# Side-chain swaps in a minibinder against FMN-dependent NADPH-azoreductase

The target is FMN-dependent NADPH-azoreductase: MPHALLGLSGALRAGSTNSALLREAARLYGADTYAQADLNLPLYDGDLEDSDGIPALVDMLVRQIAAADAVLISTPEYNGAVTGVLKNALDWISRHSEKPLVDKPVAIMSAAAGRAGGVRAQTMLRTCLVAFRPRIALAPEVGIADSGKAFDDNGRFVSDRSAASVTTLMDALKADVTS

The starting binder is: DKASEEDRKAVFEELDRAIERVKSGKLSPRARATLLNILTQFREFAKEKEEALKEMKSEDLKRQLKSQLSVLESQ

Co-folded model of the target and the binder:
């Protein structure tokens, strides 16, 4: 039984539907623990790295990723793409000597107001992750459309179809963790 | 502004309280072991990196602590 999931949300605001998606996905997975990482990092800057080294915030993020059995990544779709927050986090992680994403089981998903539910952002995110060599779960794409109405007051999916698609993704992720 | 000594002490105090809550709580043995591992590893890291904590902004330190303690919300 996998023990600990870590969520990476491409949106920083606390009320983001992408955070809600991650929480509900972790619940449907049946994880022992779930945490959401803090991606409010300084913008990557080589001069900052040269003068100060890897920021403590990045060290803490890397340790969170390393300690997790699997990572869930949810992105909104800004301008048809992955968010600057996620890209910036990946840029910093790539500078760290520890490679916490190599072979790490990862599930990607998206929530967006549009009918496509952010699937274009997922395509770009997949490309961004190639160099990190994670084990991305193989399942039908999960993009939660009309995200403002997707969750009830308890944070559960309103749609049975959404719950089923996320459950399918979580089952694939769980298979990767236990293989 | 940079985290004060008081801010940094509060981090360790909150971590210690969280660890005690997990030890004394009604959790399955596996959930307890997982939470203790996560919280104690973070505490050890924070102690190891004590000088770096002095250079962090207070708001960043508090936000990071909230992120680390979010594991307790899943219980």
């Amino acid at each position: 039984m996998p023990h600990a999931l870590l969520g990476l949300s491409g949106a920083l605001r606390a009320g983001s539907t992408n955070s809600a998606l991650l929480r509900e996905a972790a619940r449907l997975y049946g994880a022992d623990t779930y945490a959401q990482a803090d991606l409010n990092l300084p913008l990557y800057d080589g001069d900052l790295e040269d003068s100060d080294g890897i920021p403590a915030l990045v060290d803490m993020l890397v340790r969170q990723i390393a300690a997790a059995d699997a990572v869930l990544i949810s992105t909104p779709e800004y301008n048809g793409a992955v968010t600057g927050v996620l890209k910036n986090a990946l840029d910093w992680i790539s500078r760290h000597s520890e490679k916490p994403l190599v072979d790490k089981p990862v599930a990607i998903m998206s929530a967006a107001a549009g009918r496509a539910g952010g699937v274009r952002a997922q395509t770009m995110l997949r490309t961004c992750l190639v160099a990190f060599r994670p084990r991305i779960a193989l399942a039908p794409e999960v993009g939660i459309a009309d995200s403002g109405k997707a969750f009830d007051d308890n944070g559960r999916f309103v749609s049975d179809r959404s719950a089923a698609s996320v459950t399918t993704l979580m089952d694939a992720l769980k298979a990767d963790v236990t293989s | 502004d940079k985290a004060s000594e008081e801010d940094r002490k509060a981090v360790f105090e909150e971590l210690d309280r969280a660890i005690e809550r997990v030890k004394s709580g009604k959790l399955s043995p596996r959930a307890r072991a997982t939470l203790l591992n996560i919280l104690t590893q973070f505490r050890e890291f924070a102690k190891e990196k004590e000088e770096a904590l002095k250079e962090m902004k207070s708001e960043d330190l508090k936000r990071q602590l909230k992120s680390q303690l979010s594991v307790l919300e899943s219980q």

All structures and changes in binding described here are computed, not measured.

## Q68L

Once Q68L is introduced, binding is expected to decrease relative to the template, meaning the best design so far, here the starting binder. Binder Q68, in helix 3, rests against target Q64. Leucine replaces its polar amide with a branched hydrocarbon, and the variant cannot be placed reliably on the target. The amide may be useful in this setting, although it has no hydrogen bond across the interface to lose.

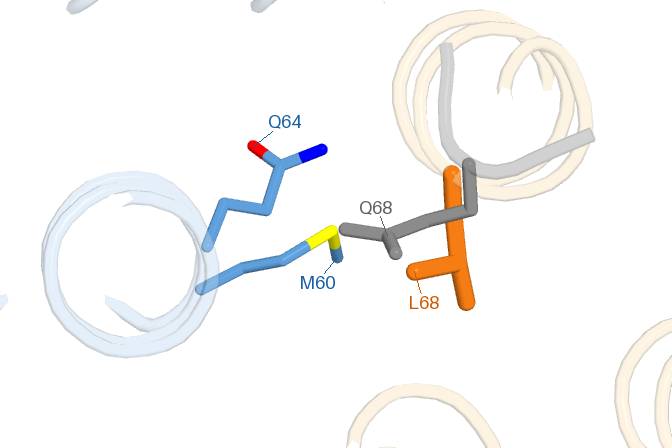
Q68L beside target M60 and Q64, with the old side chain in gray, the new one in orange and target residues in blue. These views use one predicted model apiece and draw its polar contacts as dashes; a bond that most other predictions lack is treated as absent in the text.

## R63K

The model estimates that R63K diminishes binding. From helix 3, binder R63 forms a salt bridge with target D38 and a hydrogen bond to the backbone of target N40. Lysine keeps the charge, yet the variant finds no dependable position. Arginine's longer reach and broad guanidinium group are probably needed to serve both partners at once.

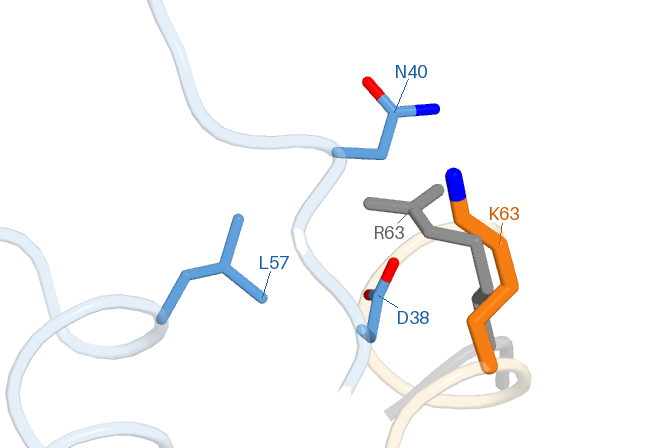
R63K near target D38, N40 and L57.

## F45H/S67D/S70D

With F45H/S67D/S70D, the predicted affinity falls. Binder F45, in helix 2, lies across target D59, M60 and R63. In helix 3, both serines hydrogen-bond to the target backbone at Q36, and binder S67 also bonds to target Q64 and the D38 backbone. The variant's placement is uncertain. Histidine offers less hydrophobic surface and the aspartates bring negative charge near target D38, so any of the three could be responsible.

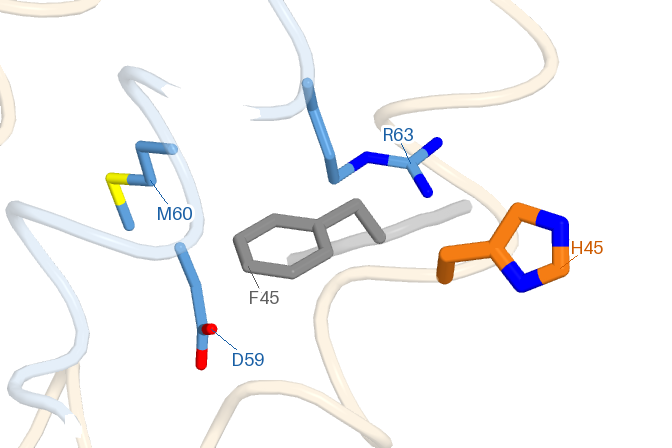
F45H against target D59, M60 and R63.

## R30Q/L35Y/I38G

For the R30Q/L35Y/I38G variant, the modelled interface binds worse. All three positions lie in helix 2. Binder R30 touches target M1 and pairs with target D32, while binder L35 leans on target T33 and binder I38 only grazes it. No clear binding geometry emerges. Glutamine cannot keep the salt bridge, tyrosine adds bulk and glycine tends to loosen a helix, but their effects cannot be separated.

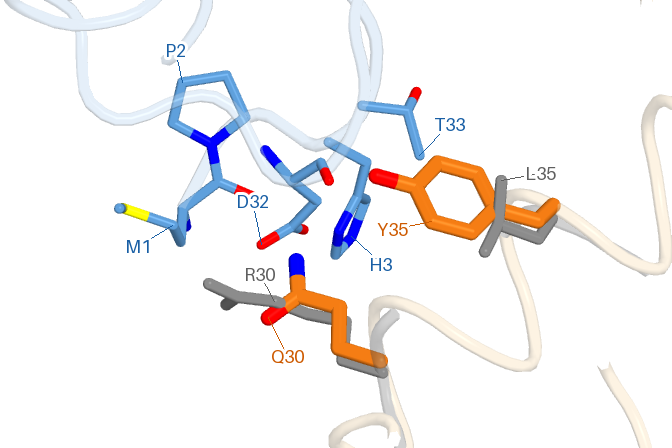
R30Q and L35Y near target M1, P2, H3, D32 and T33.

## F42Y/A52V/S67A

Weighed against the template, F42Y/A52V/S67A is predicted to bind less well. In helix 2, binder F42 contacts target M60 and binder A52 just brushes target A56. The swaps enlarge both side chains and remove the hydrogen-bonding hydroxyl of binder S67. That loss is a plausible cause, though neither the combined swaps nor the unresolved binding geometry can establish it.

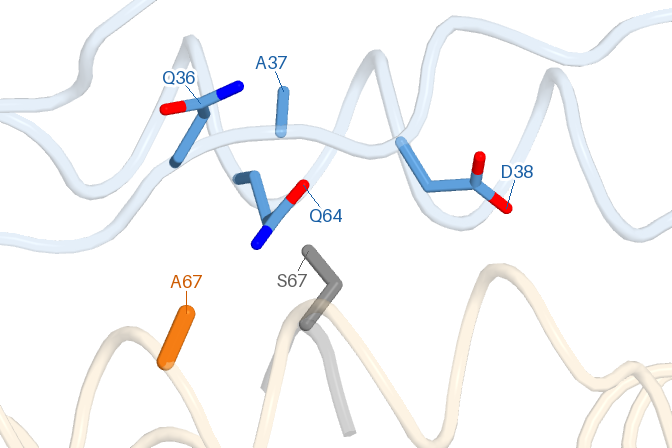
S67A near target Q36, A37, D38 and Q64.

## M56Y/S67L

After M56Y/S67L, binding is expected to drop below that of the template. Binder M56, in the loop before helix 3, sits against the hydrophobic target residues L57 and M60. Tyrosine puts a rigid ring in place of this flexible chain, while leucine fills the small polar site of binder S67 with hydrocarbon. The variant docks without confidence, and either swap might fit poorly.

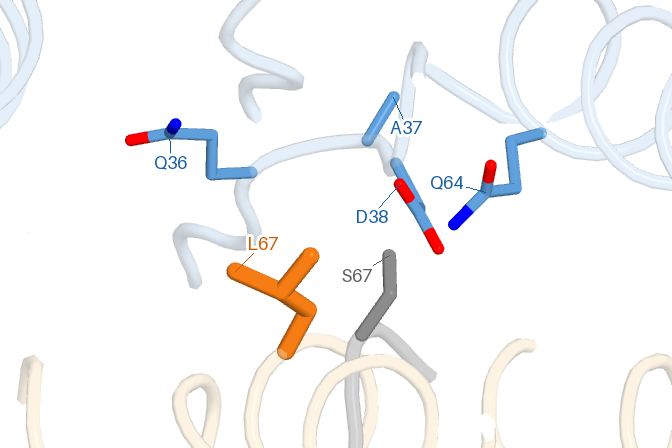
S67L near target Q36, A37, D38 and Q64.

## A52K

By the model's estimate, A52K weakens binding. Binder A52 makes only glancing contact with target A56, yet the lysine variant has no reliable placement. A long, charged side chain may be awkward at this edge, but so small an original contact does not explain the result.

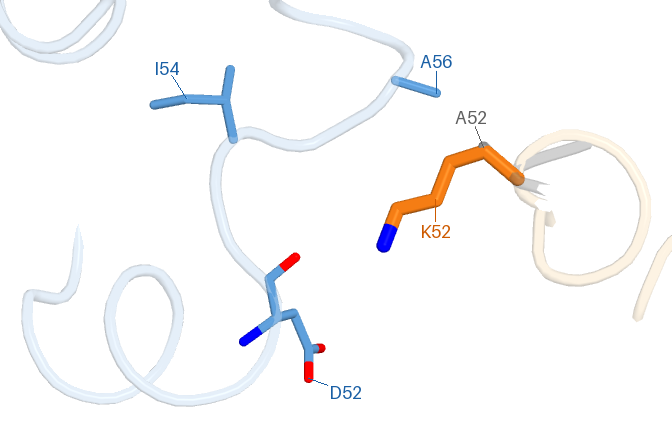
A52K near target D52, I54 and A56.

## F45L/Q68R

With F45L/Q68R, the computed affinity declines. Leucine keeps binder position 45 hydrophobic but gives up the flat ring covering target D59, M60 and R63. Arginine adds length and charge where binder Q68 meets target Q64. The model cannot settle on an arrangement. As with histidine at position 45, the result fits a preference for phenylalanine without isolating it.

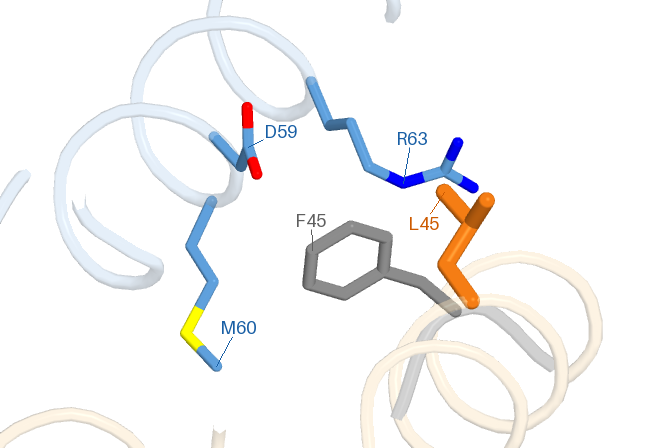
F45L against target D59, M60 and R63.

## Q64M

For the Q64M variant, the interface is predicted to bind better. Binder Q64, in helix 3, touches target M60, whereas methionine reaches both M60 and L57. A flexible, nonpolar chain probably suits this hydrophobic patch better than an amide does.

The surroundings shift too. Binder E48 and K49 gain salt bridges to target R63 and D59, respectively, and binder Q68 now contacts target M60. Binder Q41 loses its backbone hydrogen bond to target R63, and binder V71 leaves target A35. This variant becomes the template.

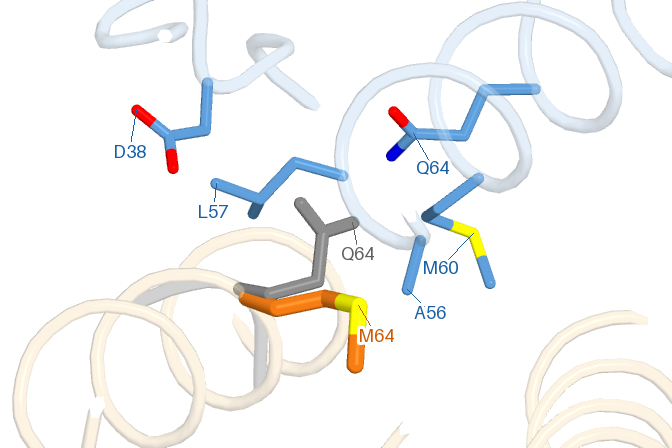
Q64M near target D38, A56, L57, M60 and Q64.

## E48D/M56A/Q75Y

Set against the new template, E48D/M56A/Q75Y is predicted to bind far worse. Aspartate shortens binder E48, the helix 2 partner of target R63. Alanine removes most of the side chain with which binder M56 meets target A56 and L57. Tyrosine replaces the terminal binder Q75, which hydrogen-bonds to the backbone of target D32. With the variant's position in doubt, the loss could reflect any of these.

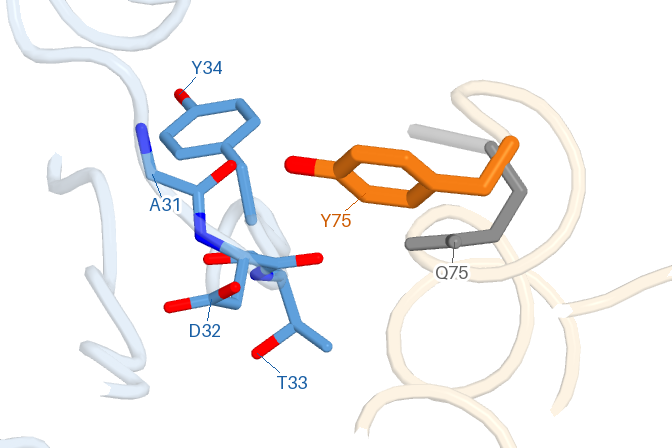
Q75Y near target A31, D32, T33 and Y34.

## A31K/Q68L

Once A31K/Q68L is introduced, binding is expected to stay about level with the template. Binder A31, in helix 2, has no consistent target contact, and lysine only skims target D32. Binder L68 keeps the glutamine's contact with target M60 but loses that with target Q64, which binder F42 now touches. Leucine appears more acceptable here than in the starting binder, perhaps because position 68 now faces a methionine, though A31K could also be compensating. Neither swap is retained at this point.

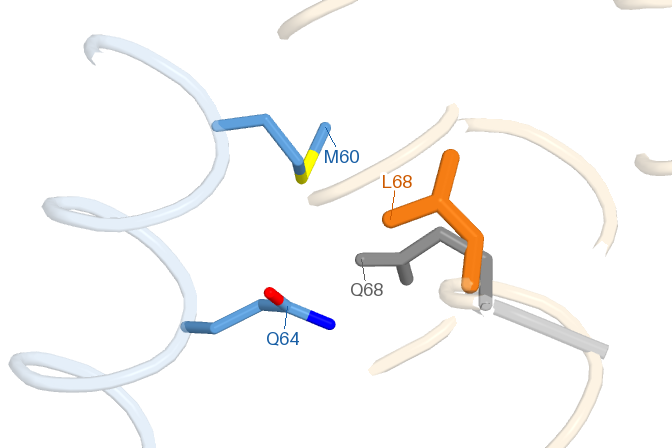
Q68L beside target M60 and Q64.

## L27I/Q68L/E73D

The model estimates that L27I/Q68L/E73D boosts binding. Binder position 27, in a loop, and position 73, in helix 3, have no lasting target contact before or after. Binder L68 again rests on target M60, and binder F42 again picks up target Q64. Binder R30 gains a salt bridge to target D32 and a hydrogen bond to the target M1 backbone, while binder M56 loses target A56.

Leucine against methionine is a reasonable hydrophobic match, but it brought no gain alongside A31K, so the two conservative swaps may contribute indirectly. All three enter the template.

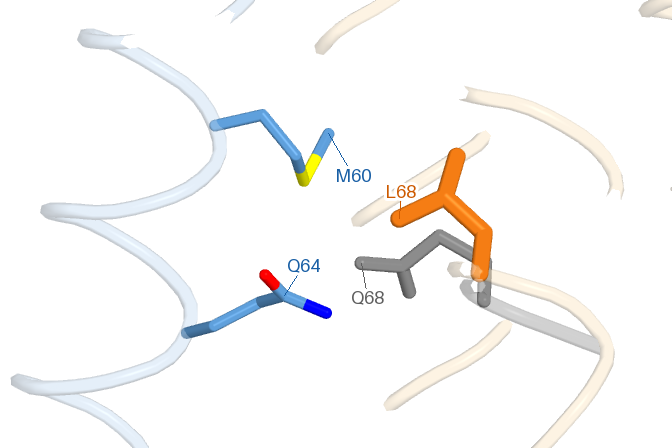
Q68L with target M60 and Q64.

## A31N/D60F/Q75R

With A31N/D60F/Q75R, the predicted affinity falls sharply. In this template, binder A31 lightly touches target D32 and T33, binder D60 in helix 3 contacts target L57, and binder Q75 bonds to the target D32 backbone. Phenylalanine might seem a good partner for leucine, but the variant yields no trustworthy complex. The ring may be too large, or the fault may lie with the other two swaps.

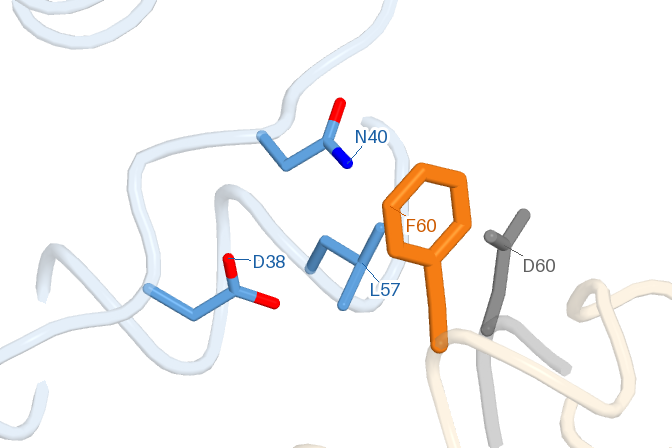
D60F near target D38, N40 and L57.

## D7E/A31K

For the D7E/A31K variant, the modelled interface binds far better. Binder position 7, in helix 1, stays clear of the target. Binder K31 brushes target D32 without a salt bridge and gives up alanine's light contact with target T33. Nearby, binder T34 gains contacts with target A4, D32 and T33. Binder M56 and M64 both lose target L57, and binder R63 lies less closely against target D38 while keeping its salt bridge.

Lysine may complement the acidic D32, and glutamate generally favors a helix more than aspartate does. Still, A31K gave no gain in its earlier pairing, and the contacts do not account for so large an improvement. Both swaps join the template.

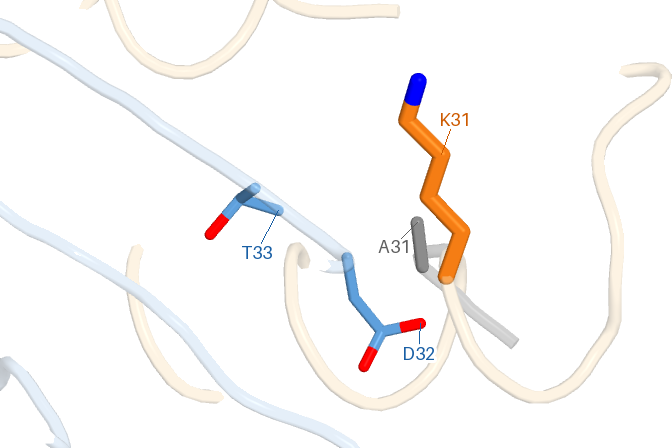
A31K beside target D32 and T33.

## V71M

Compared with this template, V71M is predicted to bind much worse. Binder V71, in helix 3, sits against T33 on a target strand. Methionine is also nonpolar but longer and unbranched, and the variant has no convincing placement. Because the swap stands alone, it suggests that this site needs a compact shape as well as hydrophobicity.

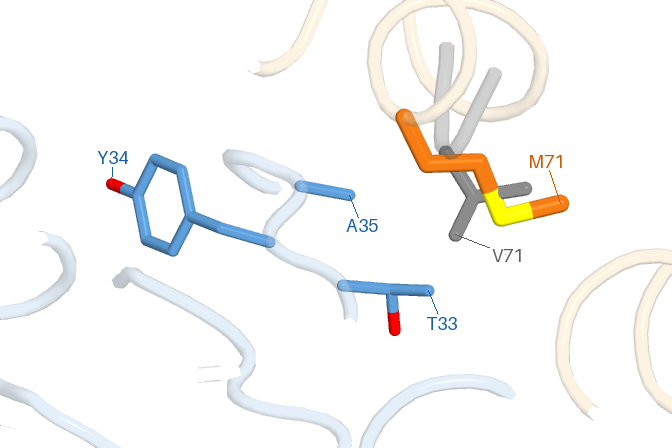
V71M near target T33, Y34 and A35.

## E48N/R63S/S74V

After E48N/R63S/S74V, binding is expected to decrease greatly. The swaps remove the charges behind two salt bridges, binder E48 to target R63 and binder R63 to target D38. Valine also lacks the hydroxyl of binder S74, a residue near the chain's end that hydrogen-bonds to the target Y34 backbone. The complex is poorly defined, plausibly because several polar anchors disappear together.

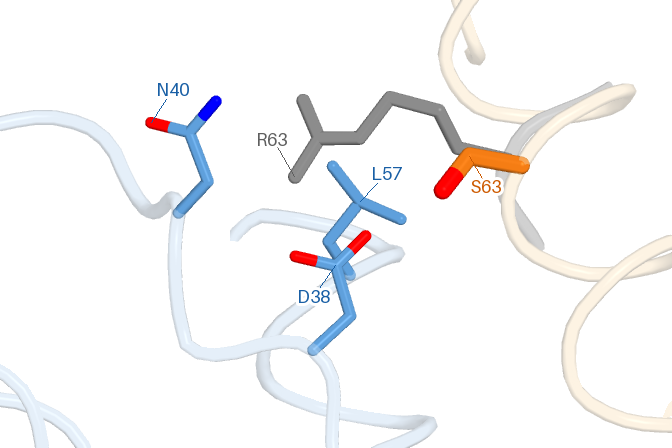
R63S near target D38, N40 and L57.

## R30Y/Q41F/S67V

The model estimates that R30Y/Q41F/S67V diminishes binding severely. Binder R30 now lies along target M1, P2 and D32, and tyrosine cannot reproduce its salt bridge. Phenylalanine adds bulk where binder Q41, in helix 2, meets target A67. Valine cannot make the hydrogen bond from binder S67 to target Q64. No firm arrangement is found, and the three changes cannot be told apart.

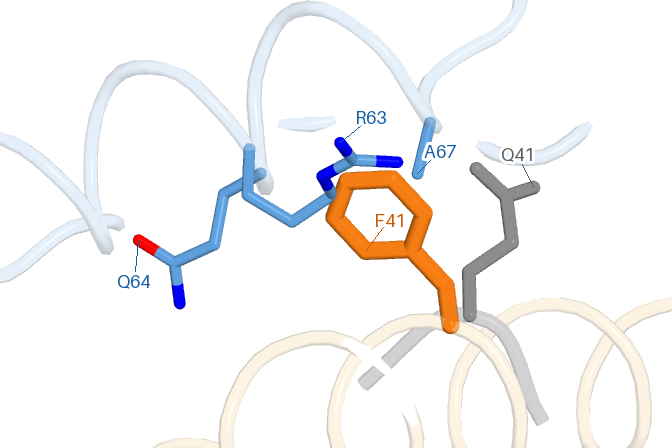
Q41F near target R63, Q64 and A67.

## R30K/E44Q/R63E

With R30K/E44Q/R63E, the computed affinity drops steeply, and the binder's position is again uncertain. Lysine preserves the charge of binder R30 but not its hydrogen-bonding geometry, and binder E44, in helix 2, has no regular target contact to lose. Glutamate at binder position 63 would face the like-charged target D38. That reversal is a likely contributor, given that even lysine is disfavored there.

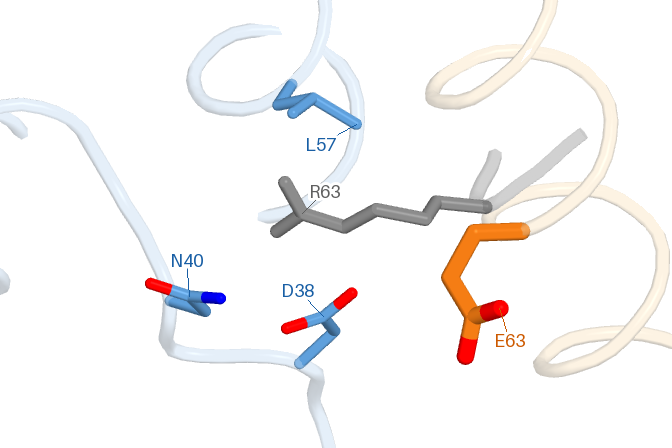
R63E near target D38, N40 and L57.

## The resulting design

The best design carries D7E/L27I/A31K/Q64M/Q68L/E73D. It has a confidently modelled interface and is predicted to bind far better than the starting binder.

Its sequence is: DKASEEERKAVFEELDRAIERVKSGKISPRKRATLLNILTQFREFAKEKEEALKEMKSEDLKRMLKSLLSVLDSQ

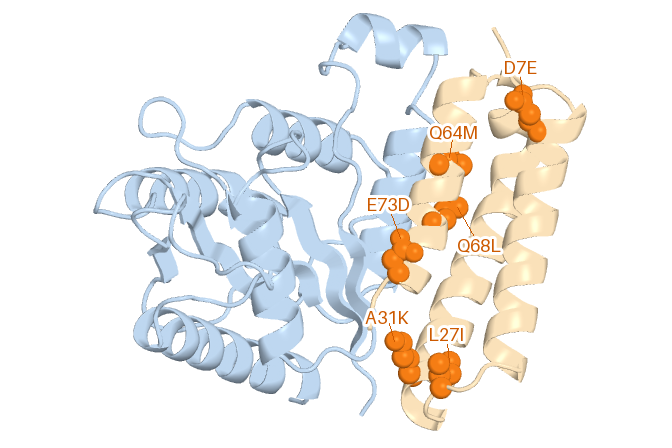
The whole final complex, with the target in pale blue, the binder in pale orange and side chains that differ from the start as orange spheres.

## What the predictions favor

The predictions favor a hydrophobic center around target M60, covered by binder F45, M64 and L68. Methionine at position 64 is the only gain traced to a single swap, and leucine at 68 is accepted only in variants that already contain it. Binder F42, M56 and D60 extend the contact to target Q64, A56 and L57, respectively. On the target's strands, compact side chains appear to suit, with binder T34, L35 and V71 against T33 and binder I38 against A4.

Around this center, the favored design matches charges. Binder R63 pairs with target D38, binder R30 with target D32, binder E48 with target R63 and binder K49 with target D59. Small hydroxyl side chains at binder positions 67 and 74 hydrogen-bond to target Q64 and the Y34 backbone.

The clearest things to avoid, each tested alone, are lysine at binder positions 52 and 63 and methionine at 71. Every variant that replaces binder R30, F45, E48 or S67 is also predicted to bind worse, although always with other swaps present, so keeping these residues is prudent rather than shown to be essential.